Student: What is the starting design, and how does it sit on its target?

Tutor: It is an antibody Fv against a PCI domain-containing protein from Candidatus Lokiarchaeota archaeon. All structures and binding effects here are computed predictions, and none is measured.

Student: The target sequence is: MNPQEFVQLLNEARELMIQEKYTEAIIILENLKDLDKSNEYDYNYDLIHQLYQLDSNCKSAYHQQRILEIIKNISINKSSISLDELDKLLRDMDNLNISEDILRREVELLILRNLLDCKIEGDQLIFS

The starting heavy and light chains are: VH: QVQLQQPGTDLVKPGASVKLSCKASGYTFTDDNMHWVKQRPGQGLEWIGNINPASGKINQNEKFKNKATLTVDKSSSTAYMHLSSLTSEDSAVYYCAITGYDLDYWGQGTTLTVSS VL: DIVMTQSQKFMSTSVGDRVSVTCKASQNVPKYLAWYQQKPGQSPKALIYSASTRASGVPDRFTGSGSGTDFTLTISDVQSEDLTEYFCEQTYSLPLTFGGGTKLEIK

Co-folded model of the target and the binder:
């Protein structure tokens, strides 16, 4: 793939992220990472840096979106849930495997930004 | 071991009220929403509502808003459902439950009979 | 309200068969779907939650599948104790709602 086509796909992924279509953006970004790893073309360092930065940002945004949806639906049935149980639901519902430290940090950030109405006490999320 | 203890039967007259109890043990009462479910023969299951024992927040099926009132007593770990203006259509088995995802505990059910 | 429809009230099967119980939601409920078993005179028992996750202690012959609006509980190698009633429940939005039930009977 020539560099112009690579840049075009990278910009398409950026537009999908603006539209909050993270799974579609991830498909493009994973294909571009595979091309980089194949060594079939020597892409510019700055371009590869942008790819991996965008990939990281897209995955984080996707994880936050899925955490918010799952917690909003859990709170219908339950008054609390452990971080281990939340991690299990992310794996079962969305095939997401994120470390407990990253999960706790994402939940704490969502609470701080008032996007999530709950408290953390030890390993428990307590819904309001 | 988690237990939700309900009286087995209650017999009442039309027009009366009744307060059904659900005594919880074997877990921290304030950690889980208490659900109430109605089952008439051949009618399947109807969700009445739930209550958060810590906050007192109630979510209720609009169908039951003038029929059922949900409360808790934290000191005795007991949930209550008050049913008013009873008719024969209120004759059913009433379950309390803590359910959802990792939880599946139901009381034995109280069979309420409304009869002249 | 989200209406949960189990179109088959009764299904005939034989011990050792494979049977599929279906449930259709009137609106999208992603994977927020549970399956319950209820034997006569007993309270319901969860079999599946999150559409496809087997509850603890439930035999592997019970599997759940589907997402969105169309869901299936499949029982492989049906046993005599499986000849009872099954309900789906959506846990996506209030009020929580159940399907009308499907009773498995001997053929």
């Amino acid at each position: 793939m020539n560099p112009q086509e690579f840049v075009q796909l990278l910009n398409e992924a950026r537009e999908l992220m603006i539209q909050e279509k993270y799974t579609e953006a991830i498909i493009i970004l994973e294909n571009l990472k595979d091309l980089d790893k194949s060594n079939e073309y020597d892409y510019n360092y700055d371009l590869i840096h942008q790819l991996y930065q965008l990939d990281s940002n897209c995955k984080s945004a996707y994880h936050q979106q899925r955490i918010l949806e799952i917690i909003k639906n859990i709170s219908i049935n339950k008054s609390s849930i452990s971080l281990d149980e939340l991690d299990k639901l992310l794996r079962d519902m969305d095939n997401l495997n994120i470390s407990e430290d990253i999960l706790r940090r994402e939940v704490e950030l969502l609470i701080l930004r008032n996007l999530l109405d709950c408290k953390i006490e030890g390993d428990q999320l307590i819904f309001s | 071991q988690v237990q939700l203890q309900q009286p087995g039967t209650d017999l009442v007259k039309p027009g009366a009220s009744v307060k059904l109890s659900c005594k919880a043990s074997g877990y921290t009462f304030t950690d889980d929403n208490m659900h109430w479910v109605k089952q008439r023969p051949g009618q399947g299951l109807e969700w009445i509502g739930n209550i958060n024992p810590a906050s007192g927040k109630i979510n209720q099926n609009e169908k039951f808003k003038n029929k059922a009132t949900l409360t808790v007593d934290k000191s005795s770990s007991t949930a209550y459902m008050h049913l008013s203006s009873l008719t024969s259509e209120d004759s059913a088995v009433y379950y309390c439950a803590i359910t959802g995802y990792d939880l599946d505990y139901w009381g034995q059910g109280t069979t309420l009979t409304v009869s002249s | 309200d989200i209406v949960m429809t189990q179109s088959q009230k009764f299904m005939s099967t034989s011990v050792g068969d494979r049977v599929s119980v279906t449930c259709k939601a009137s609106q999208n409920v992603p994977k927020y779907l549970a399956w319950y078993q209820q034997k006569p005179g007993q309270s319901p028992k969860a079999l599946i939650y999150s559409a496809s996750t087997r509850a603890s202690g439930v035999p592997d012959r019970f599997t759940g599948s589907g997402s969105g609006t169309d869901f299936t509980l499949t029982i492989s190698d049906v046993q005599s104790e499986d000849l009872t009633e099954y309900f789906c429940e959506q846990t996506y939005s209030l009020p929580l709602t159940f399907g009308g039930g499907t009773k498995l009977e001997i053929k």

Tutor: Numbering runs sequentially along each chain. The Fv covers a mostly helical surface and an adjoining loop. Heavy Asp32 forms a salt bridge with target Lys78, heavy Asn33 and His35 rest against target Asn77, and heavy Asn50 hydrogen-bonds to the backbone of target Ile76. Heavy Tyr101 lies against target Ile74 and Leu89. Light Lys31 and Tyr32 cover target Met93, while light Leu94 and Leu96 meet target Ile76.

Student: What happens with heavy Asn50→Lys and light Tyr32→Phe?

Tutor: This step is expected to reduce affinity greatly, so the start remains the baseline. The model cannot place the Fv reliably, leaving no new contacts to read. A long, charged lysine may fit poorly where asparagine bonds to the target Ile76 backbone, and phenylalanine removes a hydroxyl near target Asn73 and Met93. Either could be responsible.

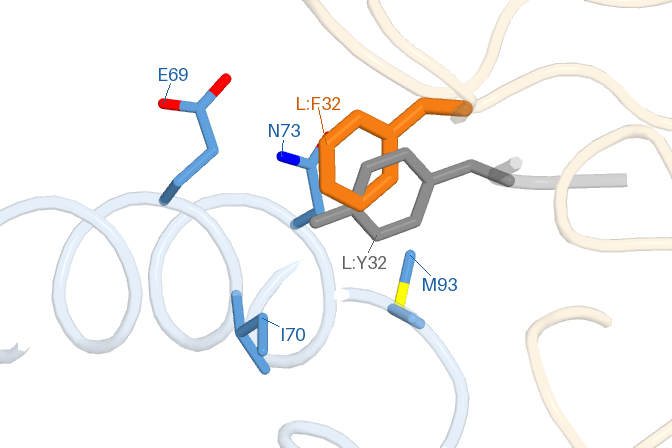
Light Tyr32→Phe is shown with target Glu69, Ile70, Asn73 and Met93, with the old side chain gray, the new one orange and target residues blue. Only one of the repeated predictions is pictured each time, with dashes for its possible hydrogen bonds; the description keeps to bonds found in a majority of the models.

Student: And heavy Thr30→Asn with light Tyr32→Arg?

Tutor: Again the pair is expected to reduce affinity sharply, and it is dropped. No dependable binding arrangement emerges. Heavy Thr30 only grazes target Ser79, whereas light Tyr32 lays a ring against target Asn73 and Met93. Exchanging that ring for a flexible charge is a plausible cause, though untested alone.

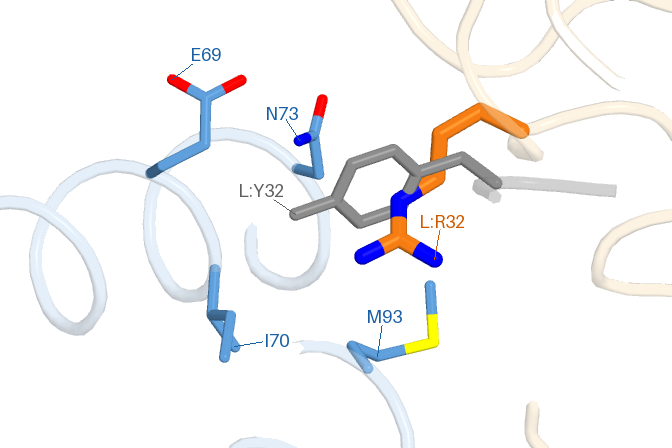
Light Tyr32→Arg is shown with target Glu69, Ile70, Asn73 and Met93.

Student: What about heavy Tyr101→Phe with light Tyr92→Arg?

Tutor: These are expected to enhance affinity, and both enter the baseline. In CDR-L3, tyrosine only skims target Glu69, Asn73 and Ile76, but arginine forms a salt bridge with Glu69. In CDR-H3, phenylalanine keeps the hydrophobic contact with target Ile74 and Leu89 and adds Asn73. Heavy His35 also gains a hydrogen bond to target Asn77. Both substitutions look chemically suitable, but this step cannot divide the credit.

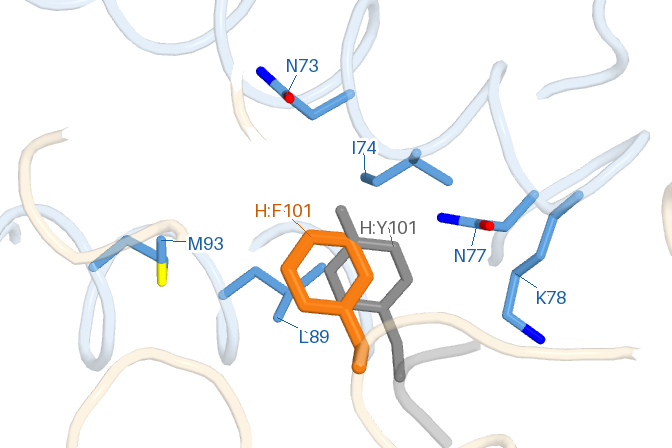
Heavy Tyr101→Phe is shown with target Asn73, Ile74, Asn77, Lys78, Leu89 and Met93.

Student: How does light Pro30→His fare?

Tutor: It is expected to enhance affinity and is carried forward. Proline makes no lasting target contact from this CDR-L1 position. Histidine, which can both donate and accept hydrogen bonds, reaches target Arg66, Asp94 and the Met93 backbone. That probably helps, although other contacts shift too: heavy Asp102 gains a salt bridge with target Lys78, and light Arg92 comes near the like-charged target Arg66.

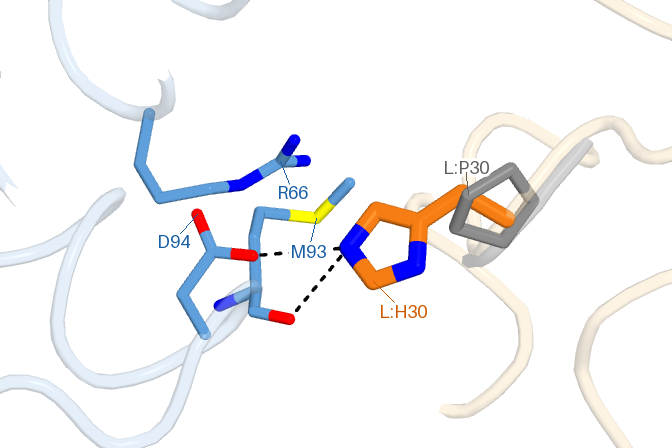
Light Pro30→His is shown with target Arg66, Met93 and Asp94.

Student: Suppose we make light His30→Asp and light Tyr32→Phe.

Tutor: That is expected to reduce affinity, so the baseline stands. Aspartate forms a salt bridge with target Arg66 but gives up the bonds to Asp94 and the Met93 backbone, where a donor is useful. Phenylalanine keeps tyrosine's contacts with target Glu69, Asn73 and Met93 and adds Ile70. The contacts point toward position 30, though the missing hydroxyl could also matter.

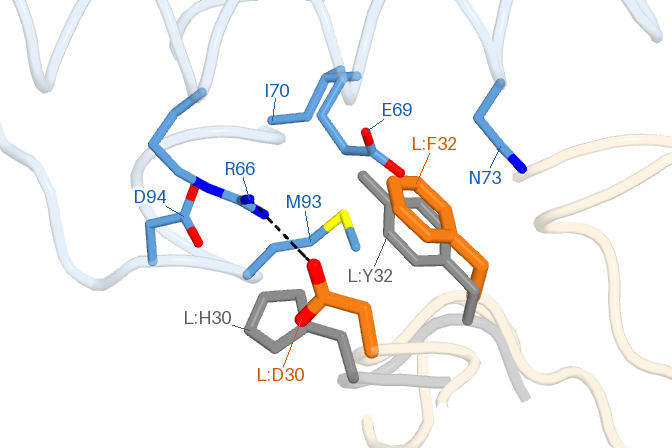
Light His30→Asp and Tyr32→Phe are shown with target Arg66, Glu69, Ile70, Asn73, Met93 and Asp94.

Student: What do heavy Asp102→Arg and heavy Leu103→Ile do?

Tutor: Together they are expected to reduce affinity, and neither is kept. Position 102 trades its salt bridge with target Lys78 for a place against target Lys88, where the positive charges may repel. Isoleucine retains little of leucine's contact with Lys78. Light His30 also loses its bonds to target Met93 and Asp94.

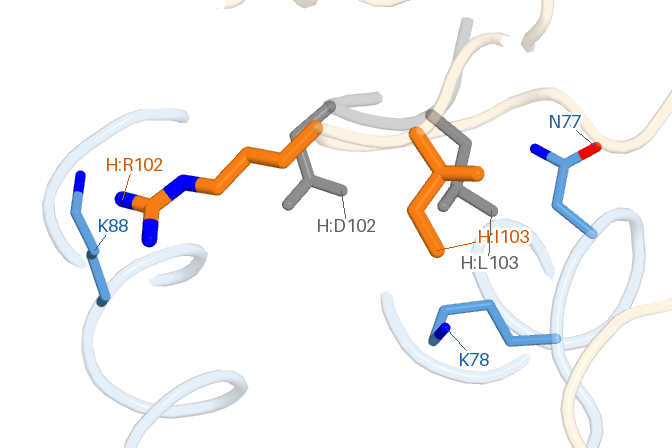
Heavy Asp102→Arg and Leu103→Ile are shown with target Asn77, Lys78 and Lys88.

Student: And heavy Gly100→Leu with heavy Leu103→Trp?

Tutor: This step is also expected to reduce affinity and is set aside. Glycine brushes target Asn77 and leucine rests on target Lys78, yet neither larger replacement finds a stable contact. Heavy Phe101 loses target Asn73 and Ile74, and heavy Asp102 loses its salt bridge. The added bulk may distort CDR-H3.

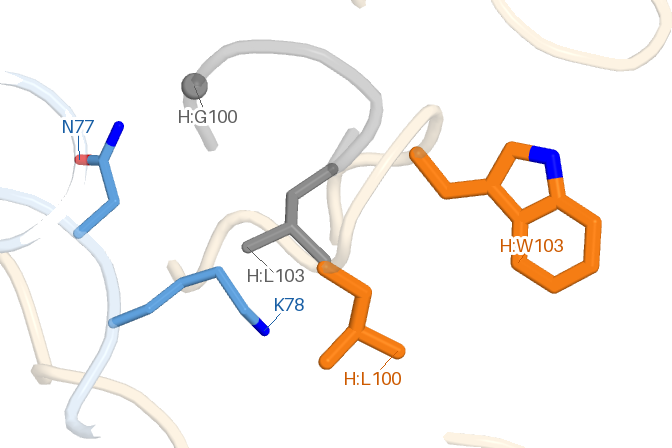
Heavy Gly100→Leu and Leu103→Trp are shown with target Asn77 and Lys78.

Student: What if we restore the tyrosines, with heavy Phe101→Tyr and light Arg92→Tyr?

Tutor: The reversal is expected to reduce affinity substantially, so phenylalanine and arginine stay. Heavy Tyr101 still meets target Ile74 and Leu89 and even hydrogen-bonds to Asn73. Light Tyr92, however, cannot supply the salt bridge with target Glu69, and light His30 loses its bonds to target Met93 and Asp94. This supports the earlier pair without separating its members.

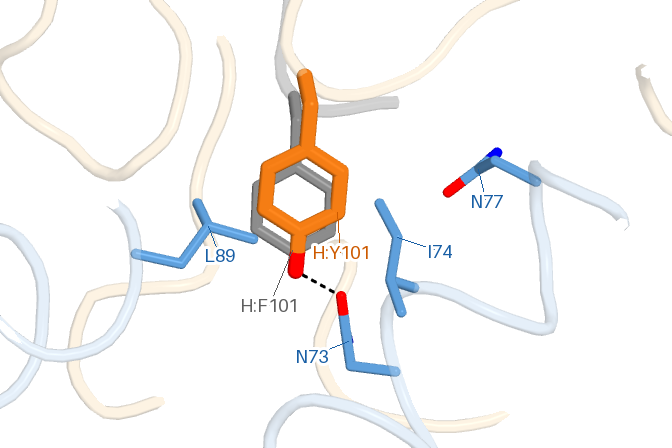
Heavy Phe101→Tyr is shown with target Asn73, Ile74, Asn77 and Leu89.

Student: What does light Ser50→Gly do?

Tutor: It is expected to leave affinity about the same and is not adopted. Either residue in this CDR-L2 position only brushes target Met93. Elsewhere, heavy Asp32 replaces heavy Asp102 as the partner of target Lys78, heavy Phe101 reaches Met93, and light His30 loses its bonds to Met93 and Asp94. Those bonds can evidently go without a net predicted penalty, so we should be cautious about blaming their loss.

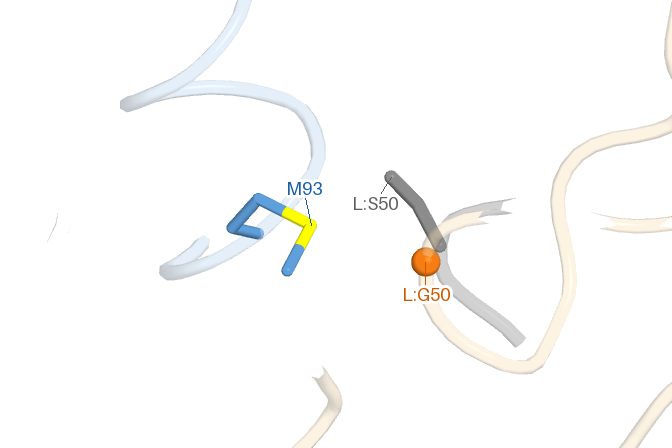
Light Ser50→Gly is shown with target Met93.

Student: How about heavy Asn33→Val with heavy Leu103→Asp?

Tutor: The pair is expected to enhance affinity and becomes part of the baseline. In CDR-H1, valine gives up asparagine's hydrogen bonds to the target Ser75 and Ile76 backbone, but nestles against Ile76, Asn77 and Lys78 and keeps the backbone-to-backbone bond with Asn77. Heavy His35 now touches Ile76 and bonds to its backbone, and heavy Asp32 takes over the Lys78 salt bridge. A compact nonpolar residue may let this loop settle more closely. Heavy Asp103 loses leucine's contact with Lys78 and holds no new one, so the contacts do not explain any part it plays.

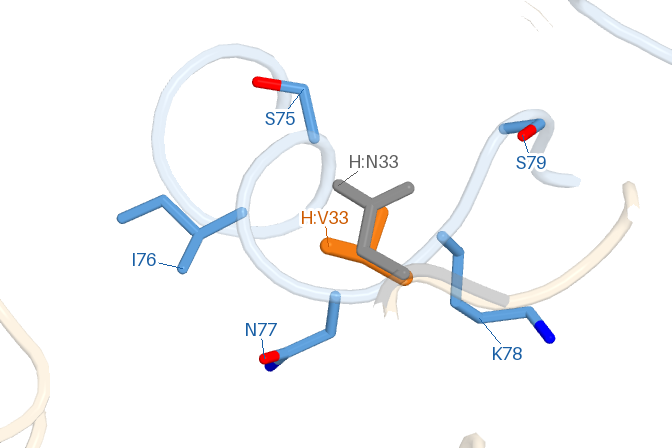
Heavy Asn33→Val is shown with target Ser75, Ile76, Asn77, Lys78 and Ser79.

Student: What happens with light Arg92→Ser?

Tutor: It is expected to reduce affinity, so arginine remains. Short, neutral serine only grazes target Asn73. The Glu69 salt bridge disappears, along with light His30's bonds to target Met93 and Asp94. This single mutation shows that the predictions favor arginine despite nearby target Arg66, probably because it reaches Glu69.

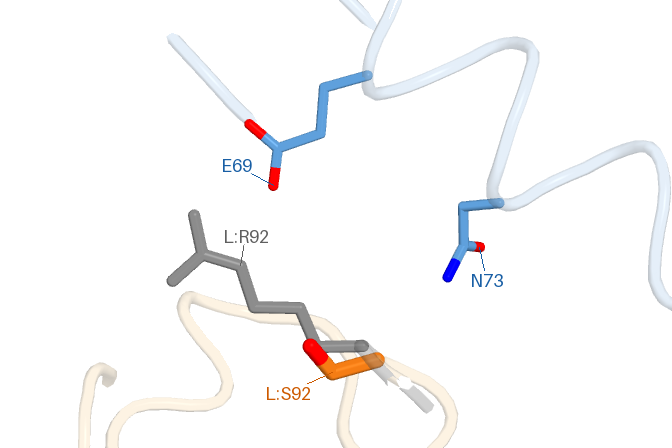
Light Arg92→Ser is shown with target Glu69 and Asn73.

Student: And heavy Thr30→Tyr with heavy Val33→Leu?

Tutor: They are expected to reduce affinity greatly, and both are discarded. Position 30 loses its backbone hydrogen bond to target Ser79. Leucine shifts from target Ile76 toward Ser79 and loses the backbone bond with Asn77, while heavy His35 also lets go of Ile76. Other backbone bonds form, but the larger side chains seem to push CDR-H1 out of its close fit.

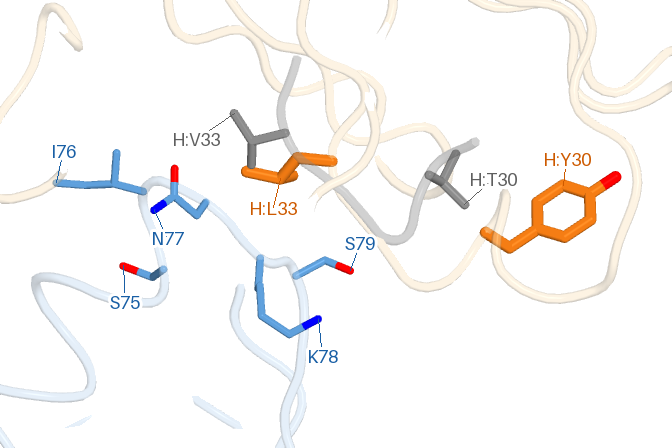
Heavy Thr30→Tyr and Val33→Leu are shown with target Ser75, Ile76, Asn77, Lys78 and Ser79.

Student: What about heavy Asn50→Ser with light Ser50→Pro?

Tutor: This combination is expected to reduce affinity, leaving the baseline unchanged. In CDR-H2, serine loses asparagine's bond to the target Ile76 backbone, perhaps because it is too short. Proline makes fuller contact with target Met93, but light His30 loses its bonds to Met93 and Asp94. Either mutation could carry the cost.

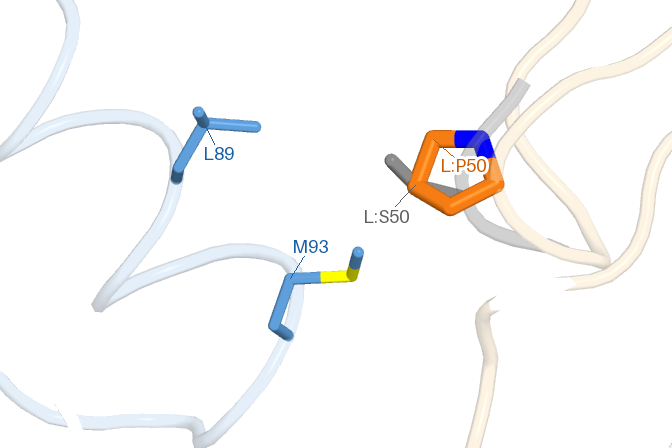
Light Ser50→Pro is shown with target Leu89 and Met93.

Student: How does heavy Asp32→Ile fare?

Tutor: On its own it is expected to reduce affinity, so aspartate stays. The salt bridge with target Lys78 gives way to glancing contact with Asn77, Lys78 and Ser79. Nothing else shifts, which makes the lost charge pair the likely cause.

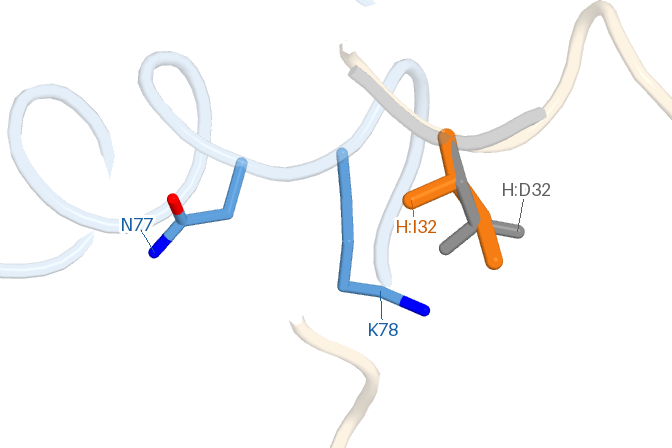
Heavy Asp32→Ile is shown with target Asn77 and Lys78.

Student: And light Thr53→Lys?

Tutor: Affinity is expected to stay essentially level, and the mutation is not kept. Threonine hardly reaches target Lys88 and Asp92, while lysine lies against Asp92 and forms a salt bridge. At the interface's edge, that attraction may only repay the cost of shedding water and restraining a flexible side chain.

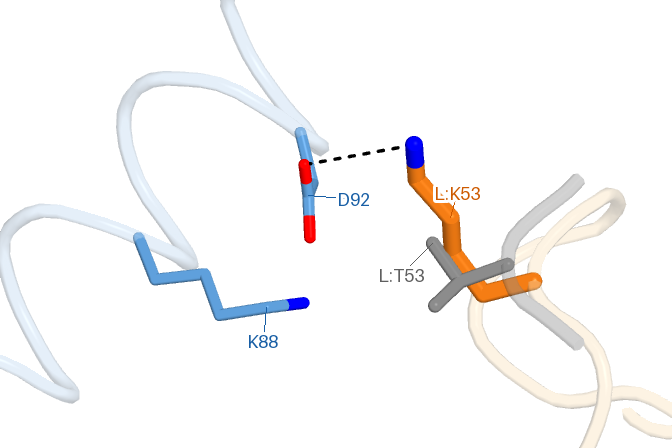
Light Thr53→Lys is shown with target Lys88 and Asp92.

Student: What do heavy Val33→Phe and light Lys31→Asp do?

Tutor: They are expected to reduce affinity sharply, and the baseline holds. Phenylalanine keeps valine's contacts, but heavy His35 loses target Ile76 and heavy Thr99 loses target Asn77, suggesting crowding. Aspartate gives up lysine's bond to the target Asp92 backbone and most of its contact with Met93. It also brings negative charge toward an acidic patch, so both mutations are suspect.

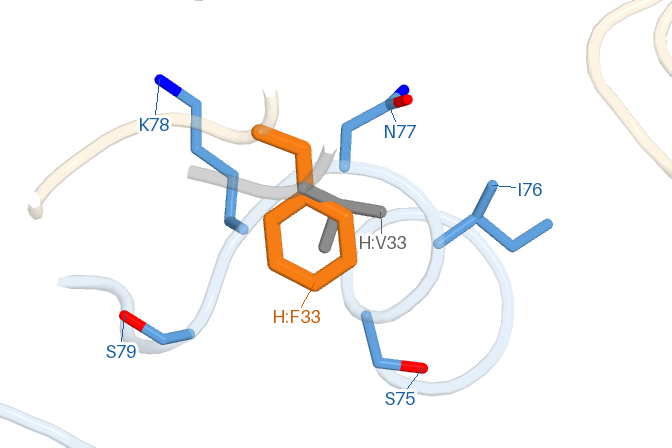
Heavy Val33→Phe is shown with target Ser75, Ile76, Asn77, Lys78 and Ser79.

Student: Which design is best overall?

Tutor: The one carrying heavy Asn33→Val, Tyr101→Phe and Leu103→Asp, with light Pro30→His and Tyr92→Arg. Its modelled interface is confident, and it is expected to enhance affinity greatly over the start.

Its sequences are: VH: QVQLQQPGTDLVKPGASVKLSCKASGYTFTDDVMHWVKQRPGQGLEWIGNINPASGKINQNEKFKNKATLTVDKSSSTAYMHLSSLTSEDSAVYYCAITGFDDDYWGQGTTLTVSS VL: DIVMTQSQKFMSTSVGDRVSVTCKASQNVHKYLAWYQQKPGQSPKALIYSASTRASGVPDRFTGSGSGTDFTLTISDVQSEDLTEYFCEQTRSLPLTFGGGTKLEIK

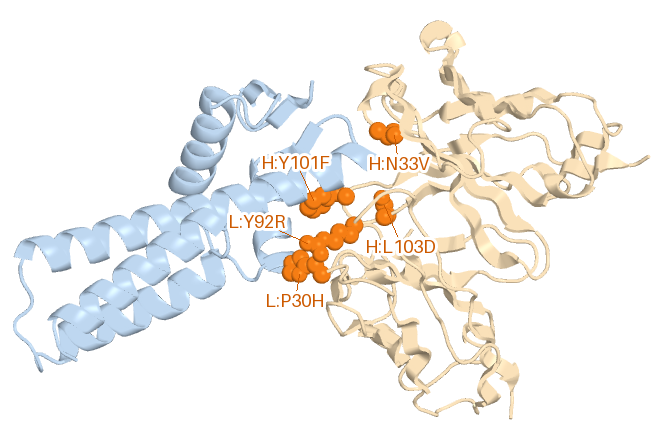
The whole final complex is shown with the target pale blue, the binder pale orange and the side chains that differ from the start as orange spheres.

Student: So what does this target want from a binder?

Tutor: Along target Ile76 to Ser79, the predictions favor a close backbone fit by CDR-H1, with compact Val at heavy 33, an acid at heavy 32 for Lys78, and hydrogen-bonding His and Asn at heavy 35 and 50. Heavy Phe101 supplies a ring that ends up against target Glu85, Lys88 and Leu89, and light Leu94 covers Ile76.

On the light chain, they favor a long positive side chain at 92 for target Glu69, His at 30 beside target Met93 and Asp94, and Lys31 and Tyr32 over Met93. Light 30, light 92 and heavy 32 have the clearest support, from single mutations.

The paired steps argue more tentatively against extra bulk at heavy 30, 33, 100 and 103, positive charge at heavy 102, acids at light 30 and 31, and replacing heavy Asn50 or light Tyr32. An extra salt bridge at the rim, as at light 53, brings no predicted gain by itself.